Minibinder edits against OsmC

The target is the osmotically inducible protein OsmC from Methanosarcina.

Target sequence: MQFVAENSTGYKIPIEPAISMGGSGKIPNPIDYLLAGLGGCTGIKMIMDISGKGFKVDSFTMRVDGTKSKAPSGIFEKLHLVITLSGDVDDRTVAEVIEETIMHTCPVATMFRKTMEITWEHHIIE

Starting binder sequence: GLLILMVIKPVGRDPDTSSVEAEFLIGPLDHPEEVLERILEVVEDPEQAEQSVDQFYRAVERLRVVRRNRRIRRRLRRARRRNRRIIRRRRRRQ

Predicted complex (target, then binder):
């Protein structure tokens, strides 16, 4: 079973259920897109804010790990973000931008924090 | 300004967890071909690569800075042709 969402520019977003519910496992399921939305909202804001302070971001990767409750609904209880970046960046600035983004300025993170705990770590690589 | 493309990779996990990895391709707005060329570094599957390249190209060609500058459009078209050659080569290996 596969669905296709389409945005206002005609971009198609294929979606399927989880493997346990009959999905192929080859395209993202609804939960994958939910986590990607958080990663996108926070990641874009972080890159823009770090760059806006005069630093240069050469690479930026994020992993979003969600831990589900044992309740029948299986909602997320915790999200953990692992942020890895490189460039001419300052560790203190990166840490401050990440906290500002997750705790204050990202709408998606703000919405999620009403129902779940968000934690993070970052790594600056060469 | 900056051009940012997020490439999403769902990552398999056990029944109690779900994970997604995202790589952000970053480049200057007046050189969109730089991001376009990097798509093939992070998307290996030929069909997914072709779809990603085509969708990115269509989105970027609509940008005001691209529509108003012939040199940018020429560089972007050249990069798309190069990507198509690489994707065809990947298909032959499959």
């Amino acid at each position: 079973m596969q669905f296709v969402a389409e945005n206002s520019t005609g971009y198609k977003i294929p979606i399927e259920p989880a493997i346990s519910m009959g999905g192929s496992g080859k395209i993202p399921n609804p939960i994958d897109y939910l986590l990607a939305g958080l990663g996108g909202c926070t990641g874009i804001k972080m890159i823009m804010d770090i760059s806006g302070k005069g630093f240069k971001v050469d690479s930026f990767t994020m992993r979003v790990d969600g831990t589900k409750s044992k309740a029948p609904s299986g909602i997320f209880e915790k999200l953990h973000l692992v942020i890895t970046l490189s460039g001419d960046v300052d560790d203190r600035t990166v840490a401050e931008v990440i906290e500002e983004t997750i705790m204050h300025t990202c709408p998606v993170a703000t919405m999620f924090r009403k129902t779940m705990e968000i934690t993070w770590e970052h790594h600056i690589i060469e | 300004g900056l051009l940012i493309l997020m490439v999403i990779k769902p990552v398999g996990r056990d029944p109690d967890t779900s994970s997604v990895e995202a790589e952000f391709l970053i480049g200057p707005l007046d050189h969109p071909e730089e991001v376009l060329e990097r798509i093939l570094e992070v998307v290996e599957d030929p069909e997914q690569a072709e779809q990603s390249v085509d969708q990115f190209y269509r989105a970027v060609e609509r940008l005001r800075v691209v529509r108003r500058n012939r040199r940018i459009r020429r560089r972007l078209r050249r990069a798309r042709r190069r990507n198509r050659r690489i994707i065809r080569r990947r298909r032959r290996r499959q």

All structures and binding effects described here are computational predictions, not experimental measurements.

Step 1 edits the starting binder, which is the first reference, from Ser18 to Ala. This serine, in the binder's second strand, makes a backbone hydrogen bond with target Gly66 and rests against target Phe76. Predicted affinity is essentially unchanged. Alanine keeps both contacts, so the hydroxyl appears dispensable. The edit is not kept.

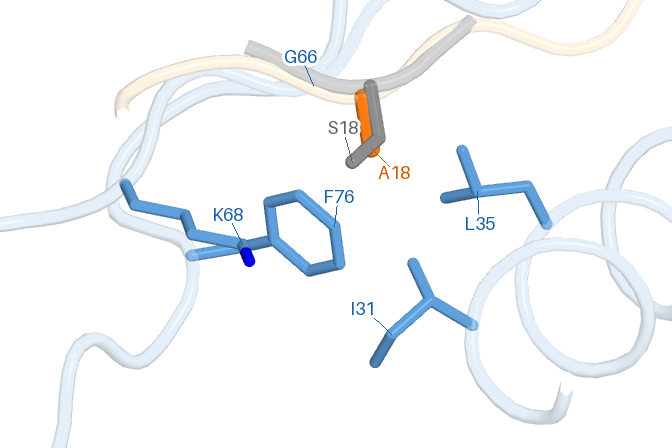
Ser18 to Ala near target Gly66 and Phe76, with the old side chain gray, the new one orange and target residues blue. Only one of the repeated predictions is pictured each time, with dashes for its possible hydrogen bonds; only those that persist from model to model count as bonds in the text.

Step 2 changes binder Glu21, a second-strand residue lying against target Thr61, to Met. The calculation has no real preference, and the reference stays. Methionine touches target Thr61 and Arg63, while elsewhere binder Gln48 gains a hydrogen bond to the backbone of target Lys26 and binder Ile4 leaves target Ile44. An acid does not seem necessary here.

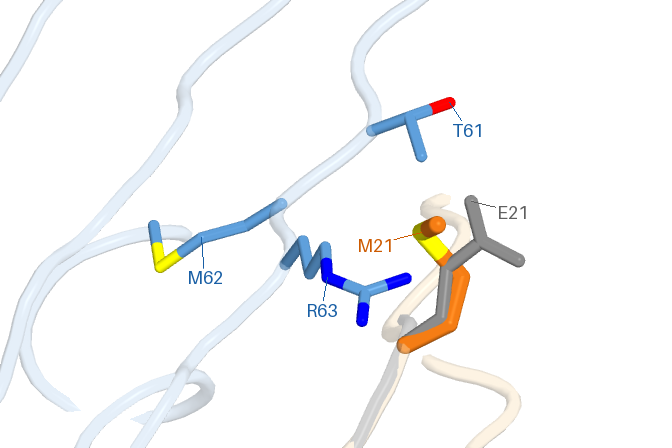
Glu21 to Met beside target Thr61, Met62 and Arg63.

Step 3 combines binder Ile8 to Lys with Glu21 to Thr. Ile8, in the first strand, contacts Ala36 on a target helix, and Glu21 contacts target Thr61. The pair is strongly disfavored by the calculation and is dropped. No reliable binding pose emerges. Burying a lysine charge against a nonpolar patch is a plausible cause, but neither edit is tested alone.

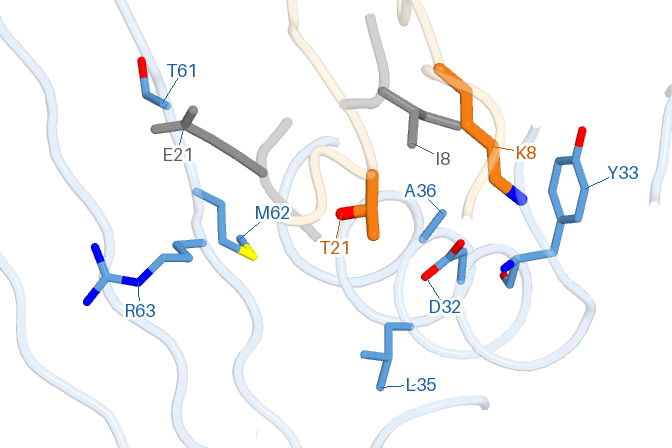
Ile8 to Lys and Glu21 to Thr, overlaid on the reference pose, with target residues including Ala36 and Thr61.

Step 4 takes Arg62, in the binder's second helix, to Tyr. The arginine only grazes target Thr9. The modelled interface is about as good as before, so the reference stands. Tyrosine finds no consistent partner, and there was probably little to lose at this peripheral position.

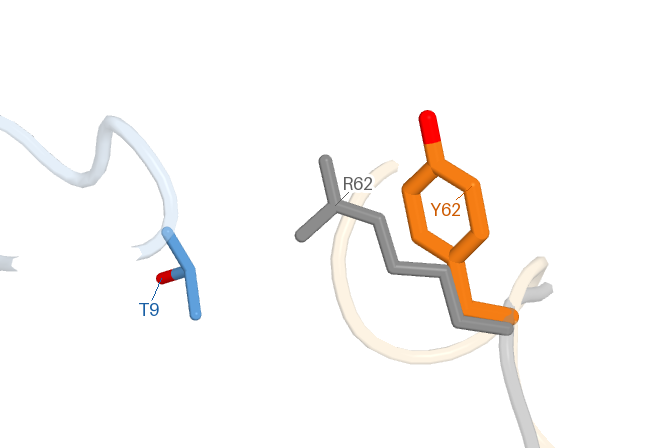
Arg62 to Tyr near target Thr9.

Step 5 makes two binder edits, Arg13 to Asp and Val20 to Trp. Arg13 sits in a loop, close to the like charge of target Arg63. Val20, in the second strand, touches target Asp32, Leu35 and Ala36 and pairs its backbone with target Val64. Predicted affinity holds level, and neither edit is retained. Asp13 just brushes target Ile19. Tryptophan keeps the backbone pairing and spreads over target Leu35, Ala36, Gly39, Met62 and Val64. Binder Ser19 and Glu21 gain polar contacts with target Arg63, but binder Ile8, Ser19 and Phe24 each lose some packing. The gains and losses may cancel.

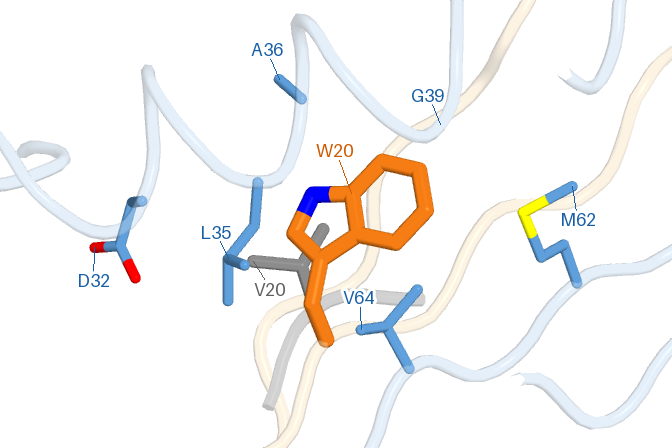
Val20 to Trp among target Leu35, Ala36, Gly39, Met62 and Val64.

Step 6 pairs binder Glu21 to Asp with Phe24 to Ala. Glu21 touches target Thr61. Phe24, further along the same strand, covers target Gly40, Gly43, Ile47 and Phe60, and its backbone bonds to Phe60. This variant is predicted to bind far worse and is discarded. It has no dependable pose. Glycines leave room on a helix surface that a ring can fill and alanine cannot, which may explain the loss, although aspartate is also a poor strand former.

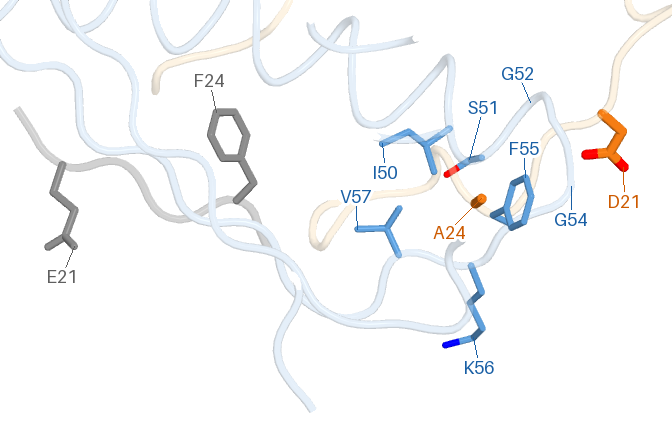
Phe24 to Ala and Glu21 to Asp, overlaid on the reference pose, with target Ile50, Ser51 and Val57 among the residues drawn.

Step 7 introduces binder Ala22 to Leu and Gln51 to Ile. Ala22, in the second strand, contributes only backbone hydrogen bonding with target Met62, and Gln51, in the second helix, has no persistent target contact. The modelled interface improves, and this design becomes the reference. Leucine keeps the backbone pairing and reaches target Ala36 and Gly39, whereas Ile51 still has no regular partner. Binder Val20 now packs against target Val64, binder Gln55 bonds to the backbone of target Lys12, and binder Ala59 meets target Tyr11. Filling the space over small helix residues is the likeliest explanation, but the two edits are not separated.

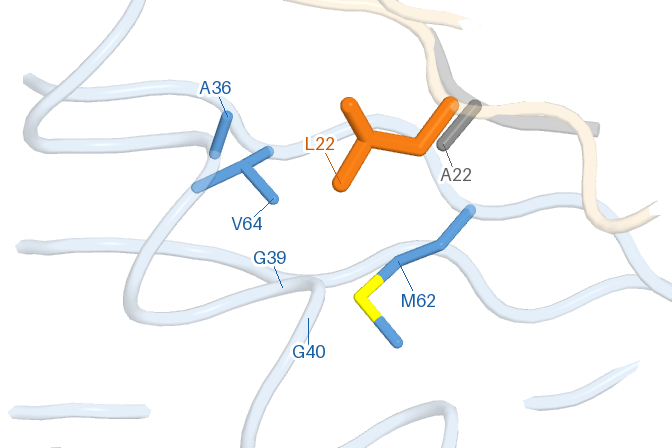
Ala22 to Leu near target Ala36, Gly39 and Met62.

Step 8 tries binder Ser18 to Ala on the new reference, where the serine still contacts target Gly66 and Phe76. The calculation is indifferent, and serine stays. Both contacts again survive, as expected if the main chain does most of the work here.

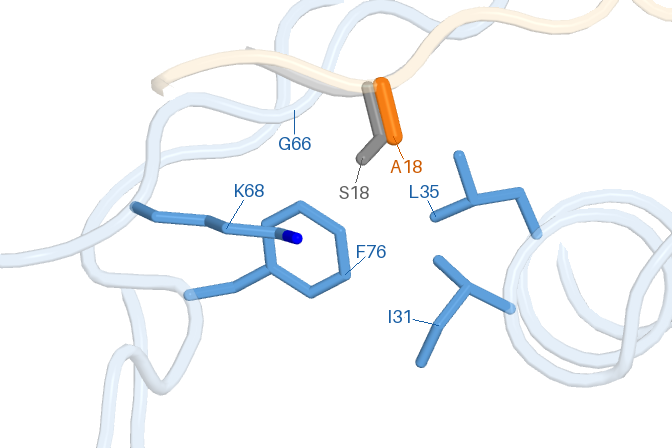
Ser18 to Ala beside target Gly66, Lys68 and Phe76.

Step 9 changes binder Arg13 to Lys. In the current reference, this loop arginine forms a salt bridge with target Asp32. There is no appreciable shift in predicted affinity, and the edit is left behind. Lysine lies against target Ile19 instead, suggesting that the salt bridge is worth little, as is common for exposed charge pairs.

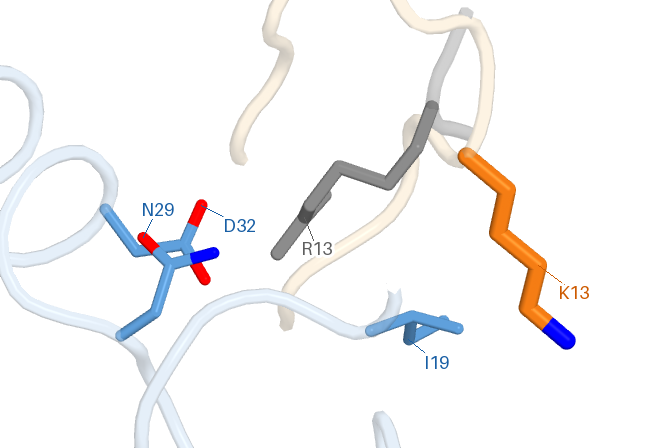
Arg13 to Lys near target Ile19, Asn29 and Asp32.

Step 10 makes binder Val20 to Trp on its own. Valine now touches target Asp32, Leu35 and Val64, with its backbone paired to Val64. The edit is predicted to destabilize the complex and is rejected. The ring lies against target Ile31, Leu35, Val64 and Phe76. Binder Phe24 gains target Ile44, but binder Ile8 loses target Tyr33, and binder Pro10 loses target Pro28 and Asp32. In step 5 tryptophan could use the space over target Ala36 and Gly39. Binder Leu22 now occupies it, which may push the ring aside and disturb the first strand, though the earlier variant also carried Asp13.

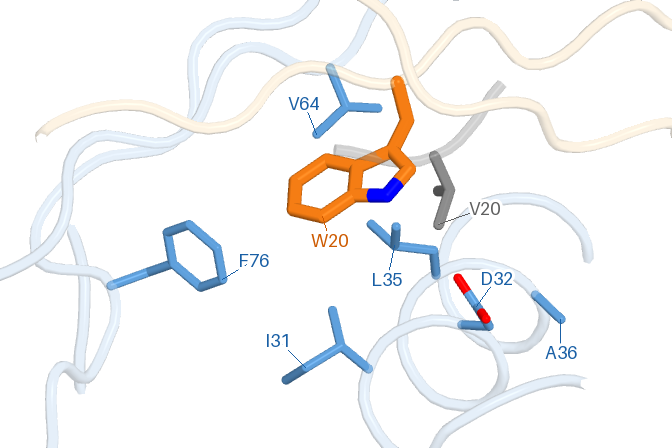
Val20 to Trp among target Ile31, Leu35, Val64 and Phe76.

Step 11 edits binder Ala59, which rests on target Tyr11 from the second helix, to Ser. The variant is predicted to bind about equally well and is not adopted. Serine makes only marginal contact with the tyrosine, so this small patch of packing probably contributes little.

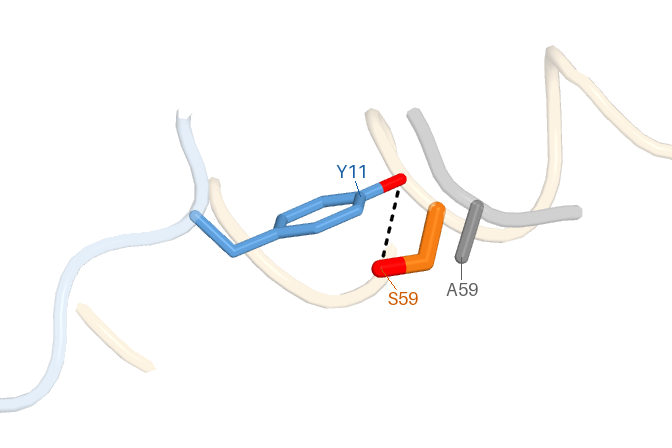
Ala59 to Ser next to target Tyr11.

Step 12 combines binder Pro15 to Ala with Phe24 to His. The loop proline hardly reaches target Lys68, while Phe24 covers target Gly40, Gly43, Ile47 and Phe60. The modelled interface deteriorates sharply, and the reference is retained. The calculation cannot place the binder with confidence. Histidine is smaller and more polar than phenylalanine and may suit this nonpolar site poorly, although removing the proline could also loosen the loop.

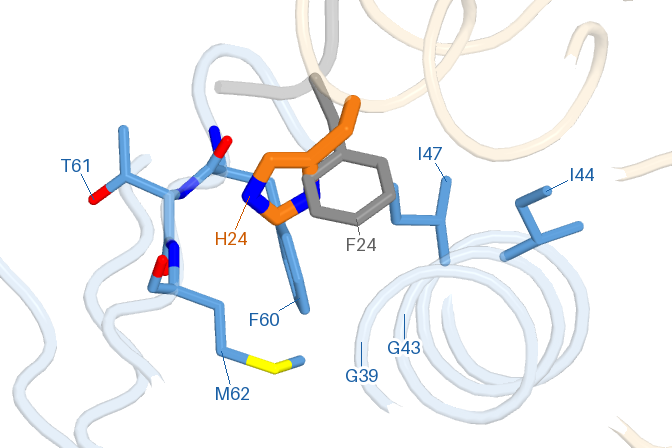
Phe24 to His, overlaid on the reference pose, near target Gly43, Ile47 and Phe60.

Step 13 changes binder Leu22 to Ile. Leucine contacts target Ala36 and Gly39 and pairs with the backbone of target Met62. Neither isomer is clearly favored by the calculation, so leucine remains. Isoleucine preserves these contacts. Binder Met6 trades target Ala36 for Ile44, binder Ile8 loses target Tyr33, and binder Gln55 loses its bond to target Lys12. Nonpolar bulk seems to matter more at position 22 than exact branching.

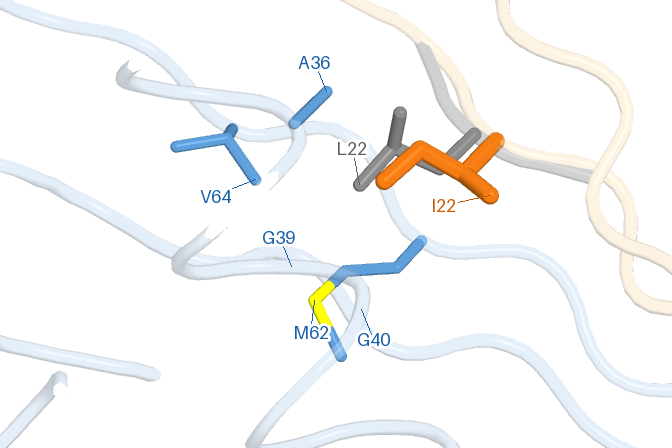
Leu22 to Ile near target Ala36, Gly39 and Met62.

Step 14 takes binder Ile8 to Met. The isoleucine now sits against target Pro28, Tyr33 and Ala36. Predicted affinity stays about the same, and the reference with it. Methionine holds those partners and adds target Asp32. The patch evidently accepts a long, flexible side chain, which hints that lysine's length was not the problem in step 3.

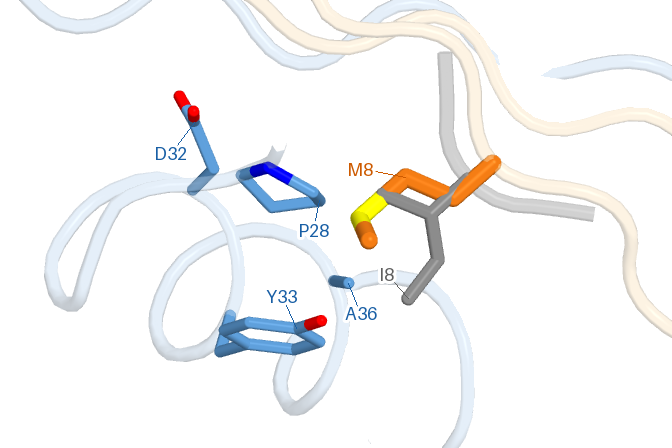
Ile8 to Met among target Pro28, Asp32, Tyr33 and Ala36.

Step 15 joins binder Ser18 to Thr with Ala59 to Lys. Ser18 contacts target Gly66 and Phe76, and Ala59 contacts target Tyr11. Together the edits leave the modelled interface no better or worse, and they are not carried forward. Threonine keeps the serine's contacts and adds target Ile31 and Leu35, while lysine still lies on Tyr11. The contacts do not explain why the extra packing brings no gain.

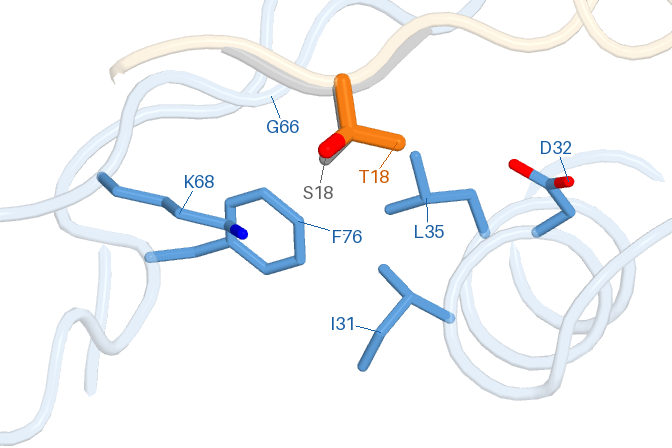
Ser18 to Thr near target Ile31, Leu35, Gly66 and Phe76.

Step 16 edits binder Arg58 to Asn. From the second helix, the arginine makes glancing contact with target Tyr11. The predicted stability of the complex hardly moves, and arginine stays. The shorter asparagine has no lasting target contact, apparently at little cost.

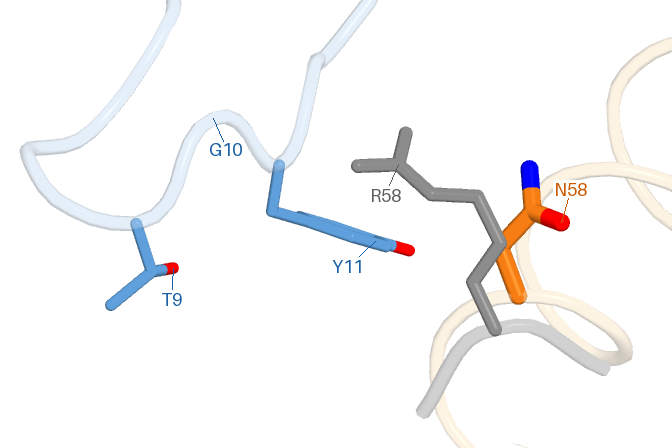
Arg58 to Asn near target Thr9, Gly10 and Tyr11.

Step 17 makes binder Phe24 to Tyr and Arg62 to Ile. Phe24 covers target Gly40, Gly43, Ile47 and Phe60, and Arg62 now hydrogen bonds to target Tyr11. The calculation rates the variant level with the reference, which is kept. Tyrosine retains the backbone pairing, packs against target Gly43, Ile44, Ile47 and Phe60, and bonds to the backbone of target Gly39. Ile62 scarcely touches Tyr11. Elsewhere, binder Ile4 and Leu22 reach target Met48 and Met62 respectively, and binder Asp16 forms a salt bridge with target Lys70. Set beside the alanine and histidine variants, this suggests that position 24 needs a six-membered aromatic ring or similar nonpolar bulk.

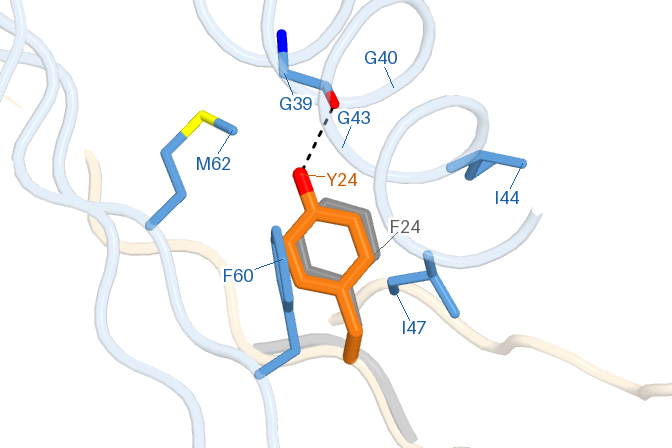
Phe24 to Tyr among target Gly39, Gly43, Ile44, Ile47 and Phe60.

Step 18 changes binder Arg58, still at the fringe of target Tyr11, to Tyr. Predicted binding is much the same, and the edit is set aside. Like asparagine, the ring settles on no target residue, so this position probably adds little in the current pose.

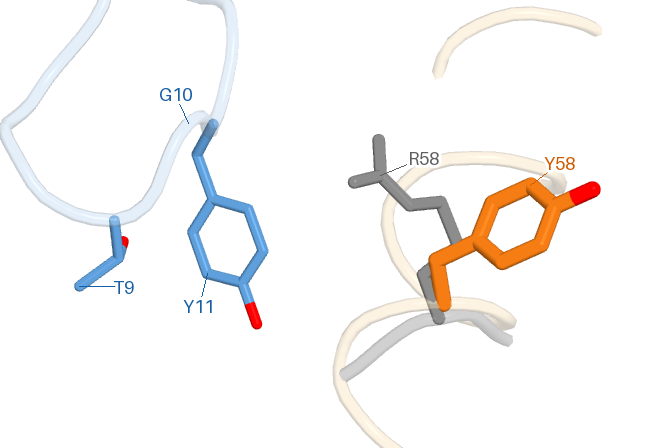
Arg58 to Tyr beside target Thr9, Gly10 and Tyr11.

Step 19 edits binder Gln55 to Asn. This second-helix glutamine hydrogen bonds to the backbone of target Lys12. Predicted affinity increases, and the variant becomes the reference. Asparagine keeps the bond and also packs against target Tyr11. Binder Pro10, Ile51 and Arg58 gain contacts with target Ile27, Pro14 and Gly10 respectively. The shorter side chain may draw the helix closer to the target strand while offering the same amide chemistry.

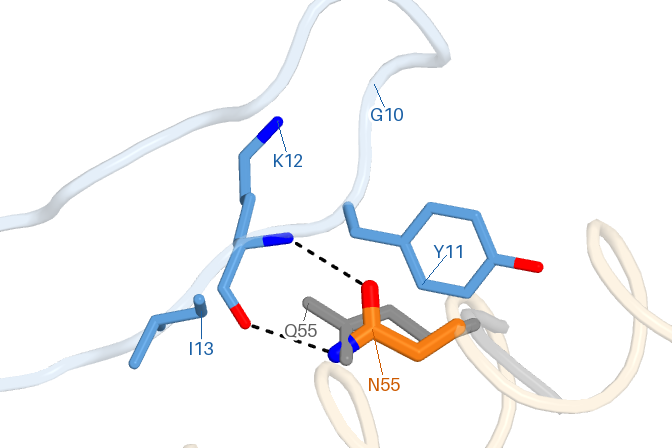
Gln55 to Asn beside target Gly10, Tyr11, Lys12 and Ile13.

The best design overall is that of step 19, carrying Ala22 to Leu, Gln51 to Ile and Gln55 to Asn. It is predicted to bind far better than the starting binder, with a confidently modelled interface.

Final binder sequence: GLLILMVIKPVGRDPDTSSVELEFLIGPLDHPEEVLERILEVVEDPEQAEISVDNFYRAVERLRVVRRNRRIRRRLRRARRRNRRIIRRRRRRQ

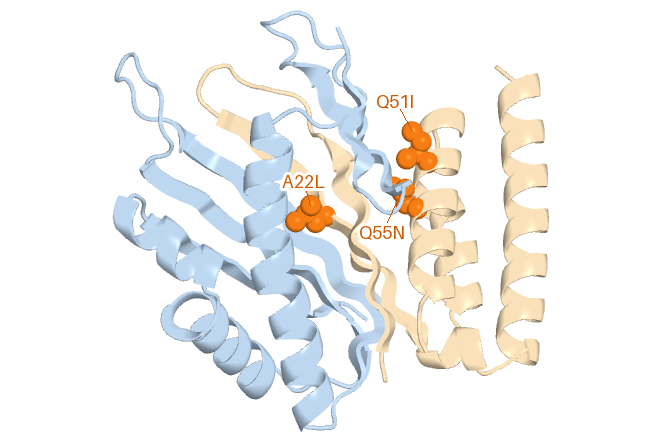
The final complex, with the target pale blue, the binder pale orange and side chains that differ from the start as orange spheres.

The predictions favor a binder that extends the target's sheet, with binder positions 16, 18, 20, 22 and 24 pairing through their backbones with target Lys68, Gly66, Val64, Met62 and Phe60. Nonpolar side chains then cover the adjacent target helix. The preferred set is Phe or Tyr at binder position 24 over target Gly43 and Ile47, Leu or Ile at 22 over target Ala36 and Gly39, and a compact Val at 20. Ile or Met suits binder position 8, and binder Ile4, Met6 and Ile26, which were never varied, complete this surface.

On the binder's second helix, the calculation prefers the short amide of Asn55 against target Tyr11 and Lys12, with Ile51 resting on target Pro14. Binder positions 13, 18, 58, 59 and 62 tolerate the substitutions tried without predicted benefit. The predictions argue against Trp at 20 alongside Leu22. They also caution against Lys at 8 and Ala or His at 24, though each of these was seen only together with a second edit.